User: The target is an antibiotic biosynthesis monooxygenase from a Flavobacteriales bacterium.

Target sequence: MFAKTPKPPYFTVVFTSQRTRVEEGYTEMNDSLWNDAQKLGGFLGSESLRNEDGFGVTVLYFKDMETIQEWSKYQKHLRTKEMGKRKWYEGYRVRIGKVEREYGMG

Starting antibody Fv, numbered sequentially along each chain: VH: DVQLKQSGSSLVQPSQSLSVTCTVSGFSLTRYFIHWVRQSPGKGLEWLGVIYSDDDKRYNAAFISRLSITKDNSKSQVFFKMNSLQARDTAIYYCARLERKGPGGYRSDYWGQGTSVTVSS VL: DIQVTQTPSSLSASLGGKVTITCKTSQDIVNNLAWYQHKPGKGPRLLIHYADDLEPGIPSRFSGSGSGRDYSFSISNLEPEDIATYYCLQLYRRFTFGGGTKLEIK

Folding the sequences together gives this model.
């Protein structure tokens, strides 16, 4: 199920991560992050997949860097987020890119 | 099934306050946002405000000085209060679950039945 | 707040004909625009979201287009049931309805 993005340019945030086996509190944290994104008209959607070993990728789409900065300010659990990253993830990478062109099928 | 049920119609005297309760079922107020919209003969549809799942709020600038939206998650109720009503505030008031967009690009609207409010004279 | 100018305020058209309604916004809303049908005694009915996405169950004779600050809505092959008032809604920030377009069929 593809995110419906406008014509480029726009921005991506690519979050790759390896989960721990800890599930406590993760759903609440994840729901809070997605609710904050839904407040932003510059949030253009996302695509996500995680395998059985806990390695996953989420690609978020944003209109501009200002929207990404506003997204980062809506961290309701800033202290919990820092501690939770060690609790829920063994590791992760965040890459921010600009989409200059797109094409596709289907 | 998703439902939004509103408190009944009211007749309000000028300068009095309006209170409307929206009781929701089929979803949690901790995961969804509730908007308020009115329909009046003079101005058609007007968006009044939203209460987000985390209790953050946004109000239409024209109403911010006299509007208050609150909720009780455990009772599945959203409370709309508007002060200092005048004749031009005669309208049908709706609560609604309006979604900007979800994954896959489709969204669903859910509207309450409306609360008819008449401001006398 | 984002200003929305909807034109025309009223229309009269023949059965089987086509009408077009426009909405202009005071800033780029990145296709965060919806079109609603409103009939007396009923709540608003969502027809189109994200500028051009038809809601399930809505006939294909309804269509939307546009981007940025300029959006259009059309009904082709007009039927008597299409008598209604139509509104656009910008959903980018602190939502704003257009002024509405009252459609009559002569």
């Amino acid at each position: 199920m593809f995110a419906k993005t406008p014509k480029p340019p726009y921005f991506t945030v690519v979050f790759t991560s390896q989960r721990t086996r800890v599930e406590e509190g993760y759903t609440e944290m994840n729901d809070s992050l997605w609710n904050d994104a839904q407040k932003l008209g510059g949030f253009l959607g996302s695509e996500s997949l995680r395998n059985e070993d806990g390695f996953g990728v989420t690609v978020l789409y944003f209109k501009d860097m200002e929207t990404i900065q506003e997204w980062s300010k809506y961290q309701k659990h800033l202290r919990t987020k820092e501690m939770g990253k060690r609790k829920w993830y063994e590791g992760y990478r965040v890459r921010i890119g600009k989409v200059e062109r797109e094409y596709g099928m289907g | 099934d998703v439902q939004l049920k509103q408190s009944g119609s009211s007749l309000v005297q000028p300068s009095q306050s309006l209170s409307v309760t929206c009781t929701v079922s089929g979803f949690s107020l901790t995961r969804y946002f509730i908007h308020w919209v009115r329909q009046s003969p003079g101005k058609g549809l007007e968006w009044l405000g939203v209460i987000y799942s985390d209790d953050d709020k946004r109000y239409n600038a024209a109403f911010i000085s006299r509007l208050s939206i609150t909720k009780d998650n455990s009772k599945s109720q959203v409370f709309f209060k508007m002060n200092s009503l005048q004749a031009r505030d005669t309208a049908i008031y709706y609560c609604a679950r309006l979604e900007r967009k979800g994954p896959g690009g489709y969204r669903s609207d859910y509207w309450g039945q409306g609360t008819s409010v008449t401001v006398s004279s | 707040d984002i200003q929305v100018t909807q034109t025309p305020s009223s229309l009269s058209a023949s059965l089987g004909g086509k009408v077009t309604i426009t909405c202009k916004t005071s800033q780029d809303i990145v296709n965060n625009l919806a079109w609603y049908q409103h009939k007396p005694g009923k709540g608003p009915r969502l027809l189109i979201h994200y500028a051009d996405d038809l809601e399930p169950g809505i006939p294909s004779r309804f269509s939307g287009s546009g981007s940025g600050r300029d959006y259009s809505f059309s009904i082709s092959n007009l039927e008597p049931e299409d008598i209604a008032t139509y509104y656009c809604l910008q959903l980018y920030r602190r939502f704003t309805f257009g002024g509405g377009t009252k459609l009559e069929i002569k």

Reply: All structures and effects here come from computational prediction, and none is confirmed by experiment.

User: What do heavy p.Thr30Asn, heavy p.Asp54Thr and light p.Tyr50Glu do together?

Reply: Heavy Thr30 grazes target Asn35. Heavy Asp54 forms salt bridges with target Lys39 and Lys76, despite lying near target Asp36, and light Tyr50 rests on target Lys4, hydrogen-bonding its backbone. Computed binding goes down sharply. No reliable pose emerges, so lost salt bridges are only a possible cause.

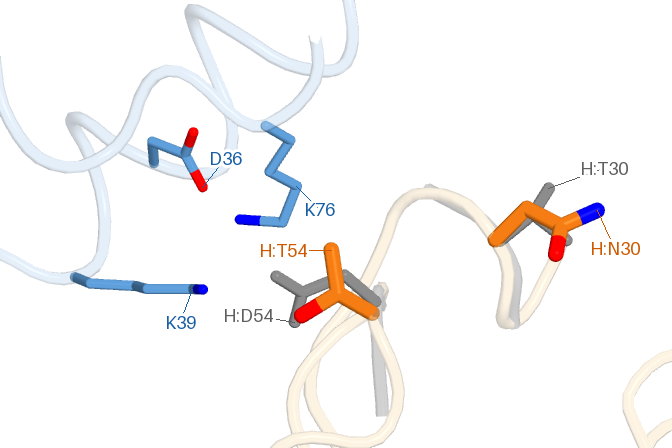
Heavy p.Asp54Thr and p.Thr30Asn are overlaid near target Asp36, Lys39 and Lys76, with old side chains gray, new ones orange and target residues blue. Dashes in these pictures mark polar contacts in a single prediction; a bond that most other predictions lack is treated as absent in the text.

User: What about heavy p.Tyr106Glu?

Reply: This CDR-H3 tyrosine has no stable contact with the target. Predicted affinity rises, and the mutant becomes the incumbent. Glutamate makes none either, so the effect is probably indirect: light Asp28 and Tyr92 now reach target Lys63, while heavy Phe33 leaves target Asn35.

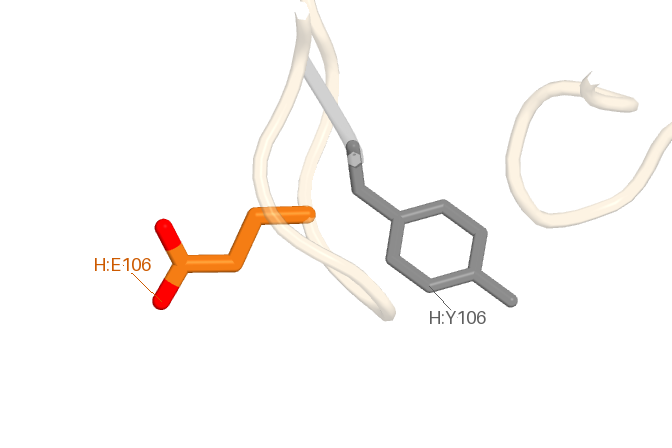
Heavy p.Tyr106Glu is shown with no target residue close enough to draw.

User: And heavy p.Ser53Leu, heavy p.Arg100Lys and light p.Asn32Lys?

Reply: Heavy Ser53 hydrogen-bonds target Asn35, heavy Arg100 the backbone of target Gln38 and Lys39, and light Asn32 that of target Gly41. The modelled interaction gets stronger, and all three are kept.

The pose shifts. Heavy Leu53, in CDR-H2, lies against target Asp31, Trp34 and Asn35, bonding to Asn35 through its own backbone. Light Lys32 reaches the backbone of target Gly41 and Phe43, while heavy Lys100 has no lasting contact. Covering the helix with a nonpolar group and offering an amine to loop carbonyls could both contribute.

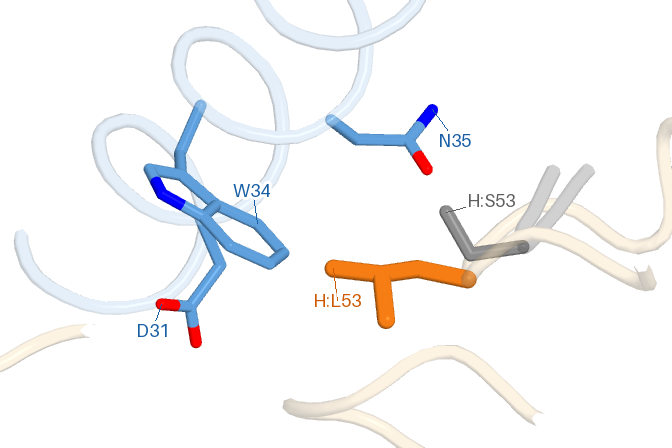
Heavy p.Ser53Leu is shown with target Asp31, Trp34 and Asn35.

User: How do heavy p.Phe33Tyr, light p.Asp53Gly and light p.Tyr92Asp fare?

Reply: Heavy Phe33 sits on target Trp34, Asn35 and Gln38, light Asp53 on target Lys4, and light Tyr92 on target Gly41 and Gly42. The mutant is far inferior by the score. Heavy Tyr33 loses Asn35 and light Gly53 hardly reaches Lys4. Light Asp92 bonds to the Gly42 backbone, but may cover the glycines less well than a flat ring.

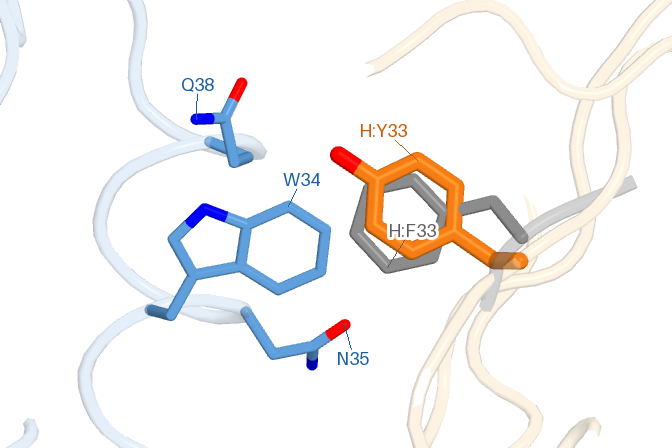
Heavy p.Phe33Tyr is shown with target Trp34, Asn35 and Gln38.

User: What does heavy p.Asp56Glu do?

Reply: The aspartate forms a salt bridge with target Lys39. Computed binding is essentially unchanged, so the incumbent stays. Glutamate makes the same bridge, suggesting either length serves.

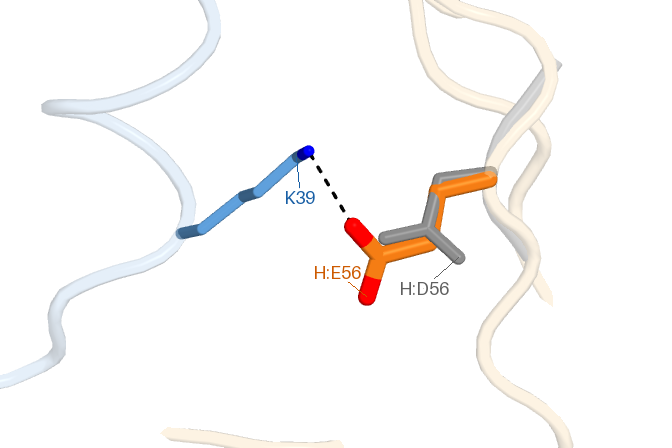
Heavy p.Asp56Glu is shown with target Lys39.

User: Consider heavy p.Tyr52Arg, p.Leu53Gly and p.Pro103Val with light p.Asp52Gly.

Reply: Heavy Tyr52 leans on target Lys39, heavy Leu53 covers the helix, heavy Pro103 skims target Met1, and light Asp52 pairs with target Lys4. Predicted affinity falls steeply. The glycines give up the helix packing and that salt bridge, while heavy Arg52 puts positive charge against Lys39. Any of these could matter; heavy Val103 changes little.

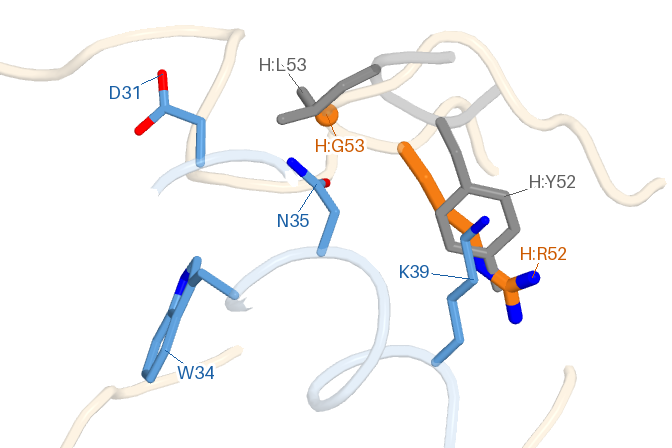
Heavy p.Leu53Gly and p.Tyr52Arg are shown with target Asp31, Trp34, Asn35 and Lys39.

User: What of heavy p.Phe33His, p.Leu53Arg and p.Pro103Trp with light p.Tyr50Phe?

Reply: Heavy Phe33 and Leu53 flank target Trp34, heavy Pro103 skims target Met1, and light Tyr50 touches target Lys4. This set is expected to hurt badly. Heavy Arg53 bonds to target Ser32 and Asp36, heavy Trp103 reaches Met1 and Lys4, and light Phe50 keeps Lys4. However, neither heavy His33 nor Arg53 touches Trp34, a loss that may outweigh the additions.

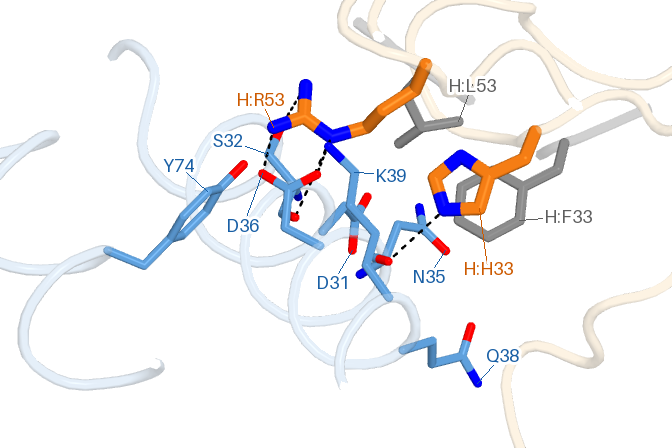
Heavy p.Leu53Arg and p.Phe33His are shown with target Asp31, Ser32, Asn35, Asp36, Gln38 and Lys39.

User: And heavy p.Pro103Arg alone?

Reply: The proline only brushes target Met1. Predicted affinity holds about level, and the substitution is not kept. Arginine finds no regular partner, so this position seems to contribute little.

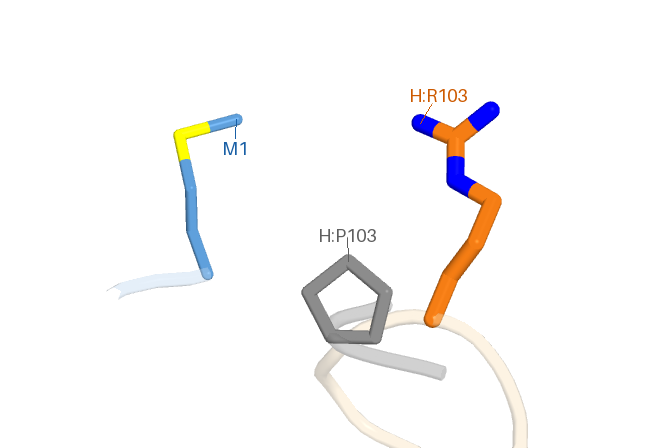
Heavy p.Pro103Arg is shown with target Met1.

User: Suppose heavy p.Pro103Arg comes with heavy p.Tyr52Phe, p.Leu53Thr and p.Lys101Val.

Reply: Besides the proline, these replace heavy Tyr52 on target Lys39, heavy Leu53 on the helix, and heavy Lys101, which pairs with target Asp31 and lies on Trp34. The modelled interaction gets weaker. Heavy Phe52 keeps Lys39, and heavy Arg103 now reaches target Trp34 and Asn35. But heavy Thr53 holds only Asn35 and heavy Val101 only target Gln38, so the looser hold on Asp31 and Trp34 is a likely cost.

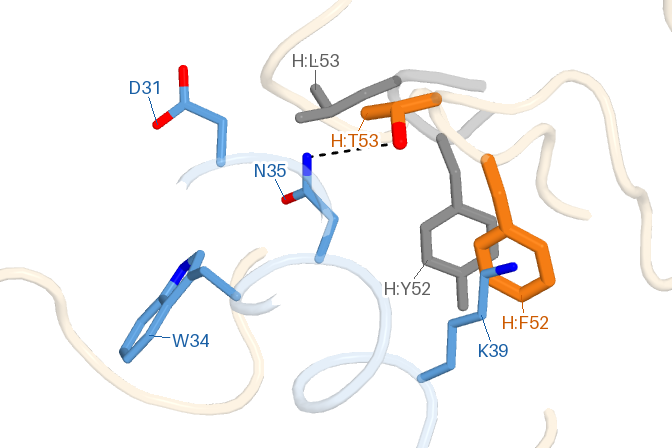
Heavy p.Leu53Thr and p.Tyr52Phe are shown with target Asp31, Trp34, Asn35 and Lys39.

User: What happens with heavy p.Arg31Phe, p.Arg58Gly and p.Glu99Asp?

Reply: Heavy Arg31 forms a salt bridge with target Asp31, heavy Arg58 grazes target Lys39, and heavy Glu99 lies against target Trp34. Computed binding goes down a long way. Heavy Phe31 scarcely meets the helix, and heavy Gly58 and Asp99 lose touch with the target. Again, Asp31 and Trp34 may be left underserved.

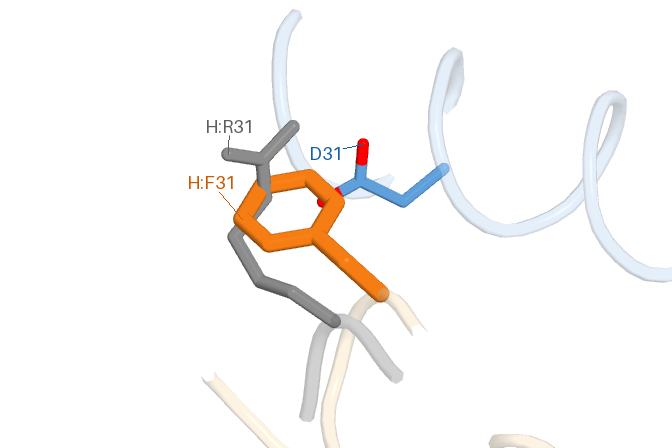
Heavy p.Arg31Phe is shown with target Asp31.

User: How about heavy p.Asp56Thr with light p.Tyr50Phe and p.Tyr92Pro?

Reply: Heavy Asp56 pairs with target Lys39, light Tyr50 touches target Lys4, and light Tyr92 spans target Gly41 and Gly42. By the score, this mutant is inferior. Light Phe50 keeps its contact, but heavy Thr56 trades the salt bridge for a hydrogen bond and light Pro92 misses Gly42. Either loss could be responsible.

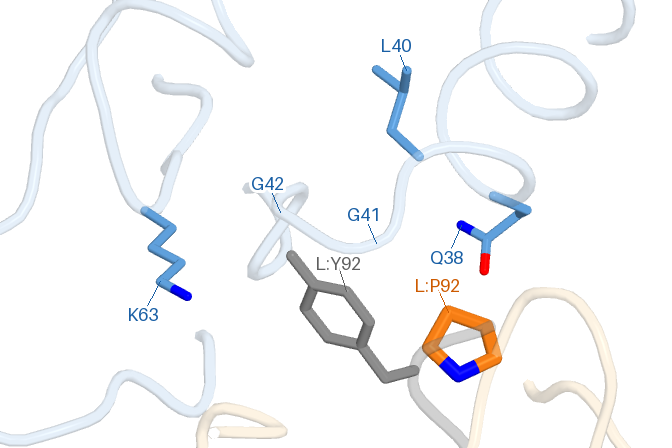
Light p.Tyr92Pro is shown with target Gln38, Leu40, Gly41, Gly42 and Lys63.

User: And heavy p.Tyr52Phe, p.Leu53Ser and p.Lys101Val with light p.Val30Ile?

Reply: Heavy Tyr52 meets target Lys39, heavy Leu53 and Lys101 both contact target Asp31 and Trp34, and light Val30 nestles against target Leu44 and Lys63. The modelled interaction gets much weaker. The pose moves, though heavy Phe52 and light Ile30 keep their partners. Heavy Ser53 retains only a bond to target Asn35 and heavy Val101 detaches, which points to the helix again.

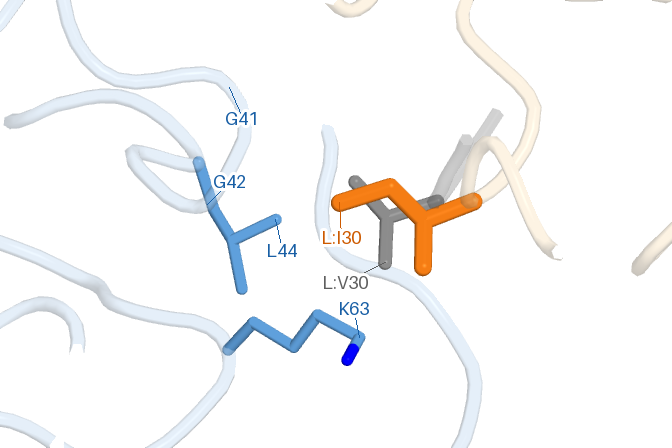
Light p.Val30Ile is shown with target Gly41, Gly42, Leu44 and Lys63.

User: What about heavy p.Phe33Leu, p.Asp56Glu and p.Gly104Pro with light p.Tyr50His?

Reply: Heavy Phe33 contacts target Trp34, Asn35 and Gln38, heavy Asp56 target Lys39, and light Tyr50 target Lys4; heavy Gly104 has no stable partner. The combination is expected to help, and becomes the incumbent.

Heavy Leu33 keeps Trp34 and Gln38, perhaps leaving room for heavy Tyr52, which gains Asn35 and Gln38. Heavy Pro104 reaches target Met1 and may stiffen CDR-H3. Light His50 keeps Lys4, and heavy Glu56, which made no difference alone, keeps its bridge. No one substitution can be credited.

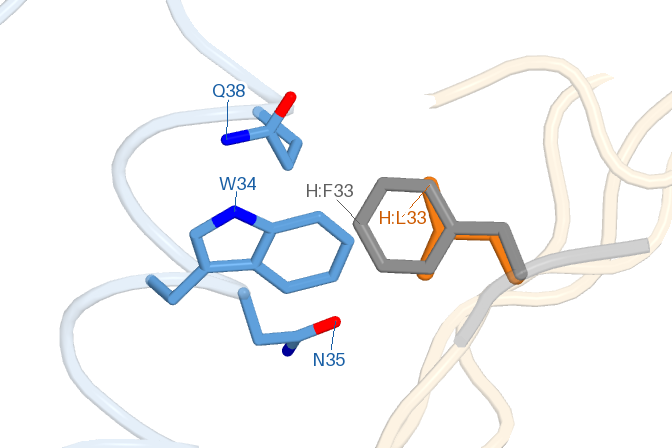
Heavy p.Phe33Leu is shown with target Trp34, Asn35 and Gln38.

User: How do heavy p.Tyr52Phe, light p.Asp53Glu and light p.Tyr92Phe compare?

Reply: Heavy Tyr52 lies on target Asn35, Gln38 and Lys39, light Asp53 pairs with target Lys4, and light Tyr92 covers the target's glycines. Computed binding barely moves, and the incumbent stands. All those contacts survive, suggesting that the rings and charge matter more than the hydroxyls or the acid's length.

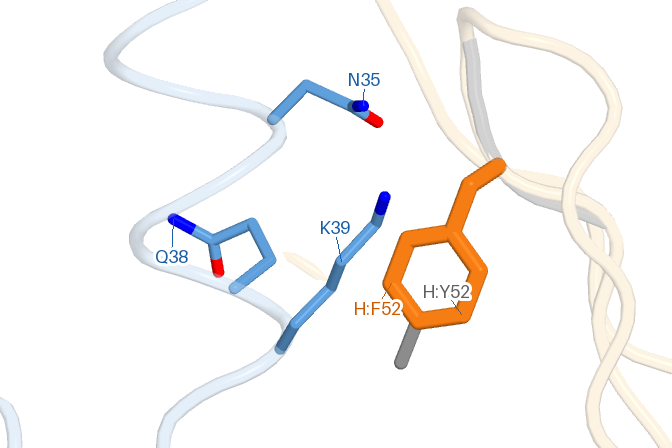
Heavy p.Tyr52Phe is shown with target Asn35, Gln38 and Lys39.

User: And heavy p.Leu53Met?

Reply: The leucine fits against target Asp31, Trp34 and Asn35. Predicted affinity falls sharply. Methionine keeps Trp34 and Asn35 but loses Asp31, and heavy Leu33 and Glu99 come away from Trp34. With this substitution isolated, leucine's branched shape appears to matter beyond its hydrophobicity.

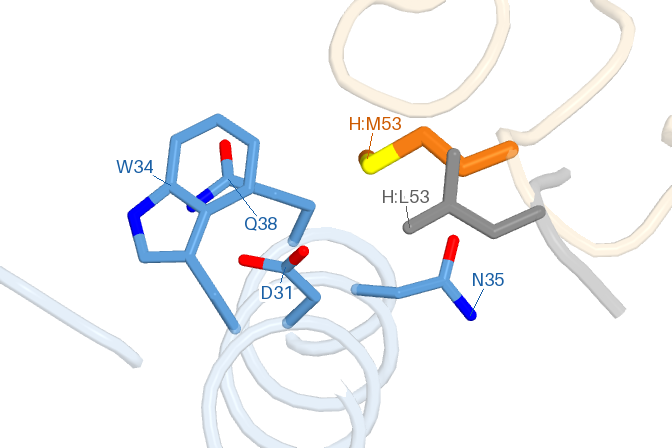
Heavy p.Leu53Met is shown with target Asp31, Trp34, Asn35 and Gln38.

User: What do heavy p.Tyr52Leu, heavy p.Asp54Pro and light p.Tyr92Phe do?

Reply: Heavy Tyr52 lies along the helix, heavy Asp54 bonds to target Asn35 and Lys39, and light Tyr92 covers the glycines. This mutant is far inferior by the score and has no dependable pose. Light Phe92 is tolerated in another mutant, so suspicion falls on CDR-H2, where a ring and a charge disappear and proline may distort the loop.

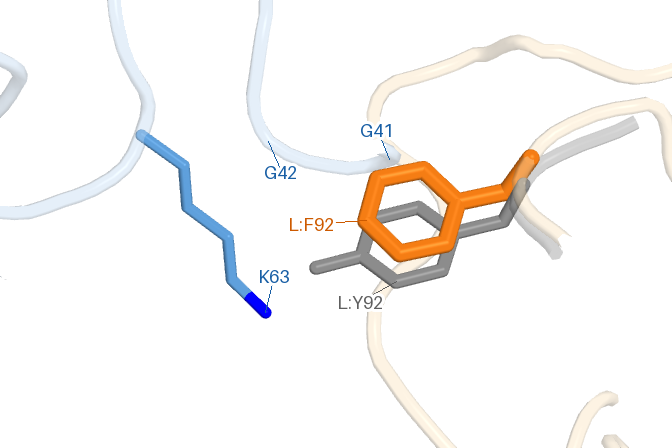
Light p.Tyr92Phe is overlaid near target Gly41, Gly42 and Lys63.

User: Which design is best overall, and what does this target want?

Reply: The incumbent carries heavy p.Phe33Leu, p.Ser53Leu, p.Asp56Glu, p.Arg100Lys, p.Gly104Pro and p.Tyr106Glu, with light p.Asn32Lys and p.Tyr50His. It is far superior to the start by the score, with a confidently modelled interface.

Its sequence: VH: DVQLKQSGSSLVQPSQSLSVTCTVSGFSLTRYLIHWVRQSPGKGLEWLGVIYLDDEKRYNAAFISRLSITKDNSKSQVFFKMNSLQARDTAIYYCARLEKKGPPGERSDYWGQGTSVTVSS VL: DIQVTQTPSSLSASLGGKVTITCKTSQDIVNKLAWYQHKPGKGPRLLIHHADDLEPGIPSRFSGSGSGRDYSFSISNLEPEDIATYYCLQLYRRFTFGGGTKLEIK

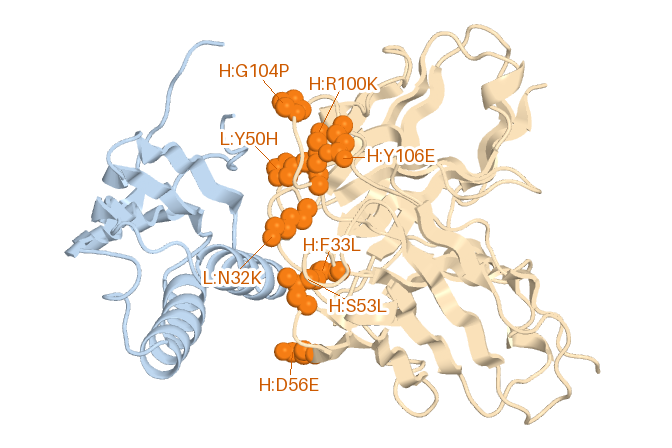
The final complex shows the target pale blue, the binder pale orange and the changed side chains as orange spheres.

The predictions favor close packing on the target helix around Trp34, most clearly from leucine at heavy 53, supported by heavy Leu33, Glu99 and a ring at heavy 52. They favor matched charges: heavy Arg31 and Lys101 for target Asp31, acids at heavy 54 and 56 for target Lys39, and acids at light 52 and 53 for target Lys4. The target's Gly41 loop appears to suit light Lys32 and an aromatic at light 92.

They argue against methionine at heavy 53 and, less directly because those substitutions come in groups, against small or polar residues there, removing the charge partners, or trading Trp34 packing for new polar contacts.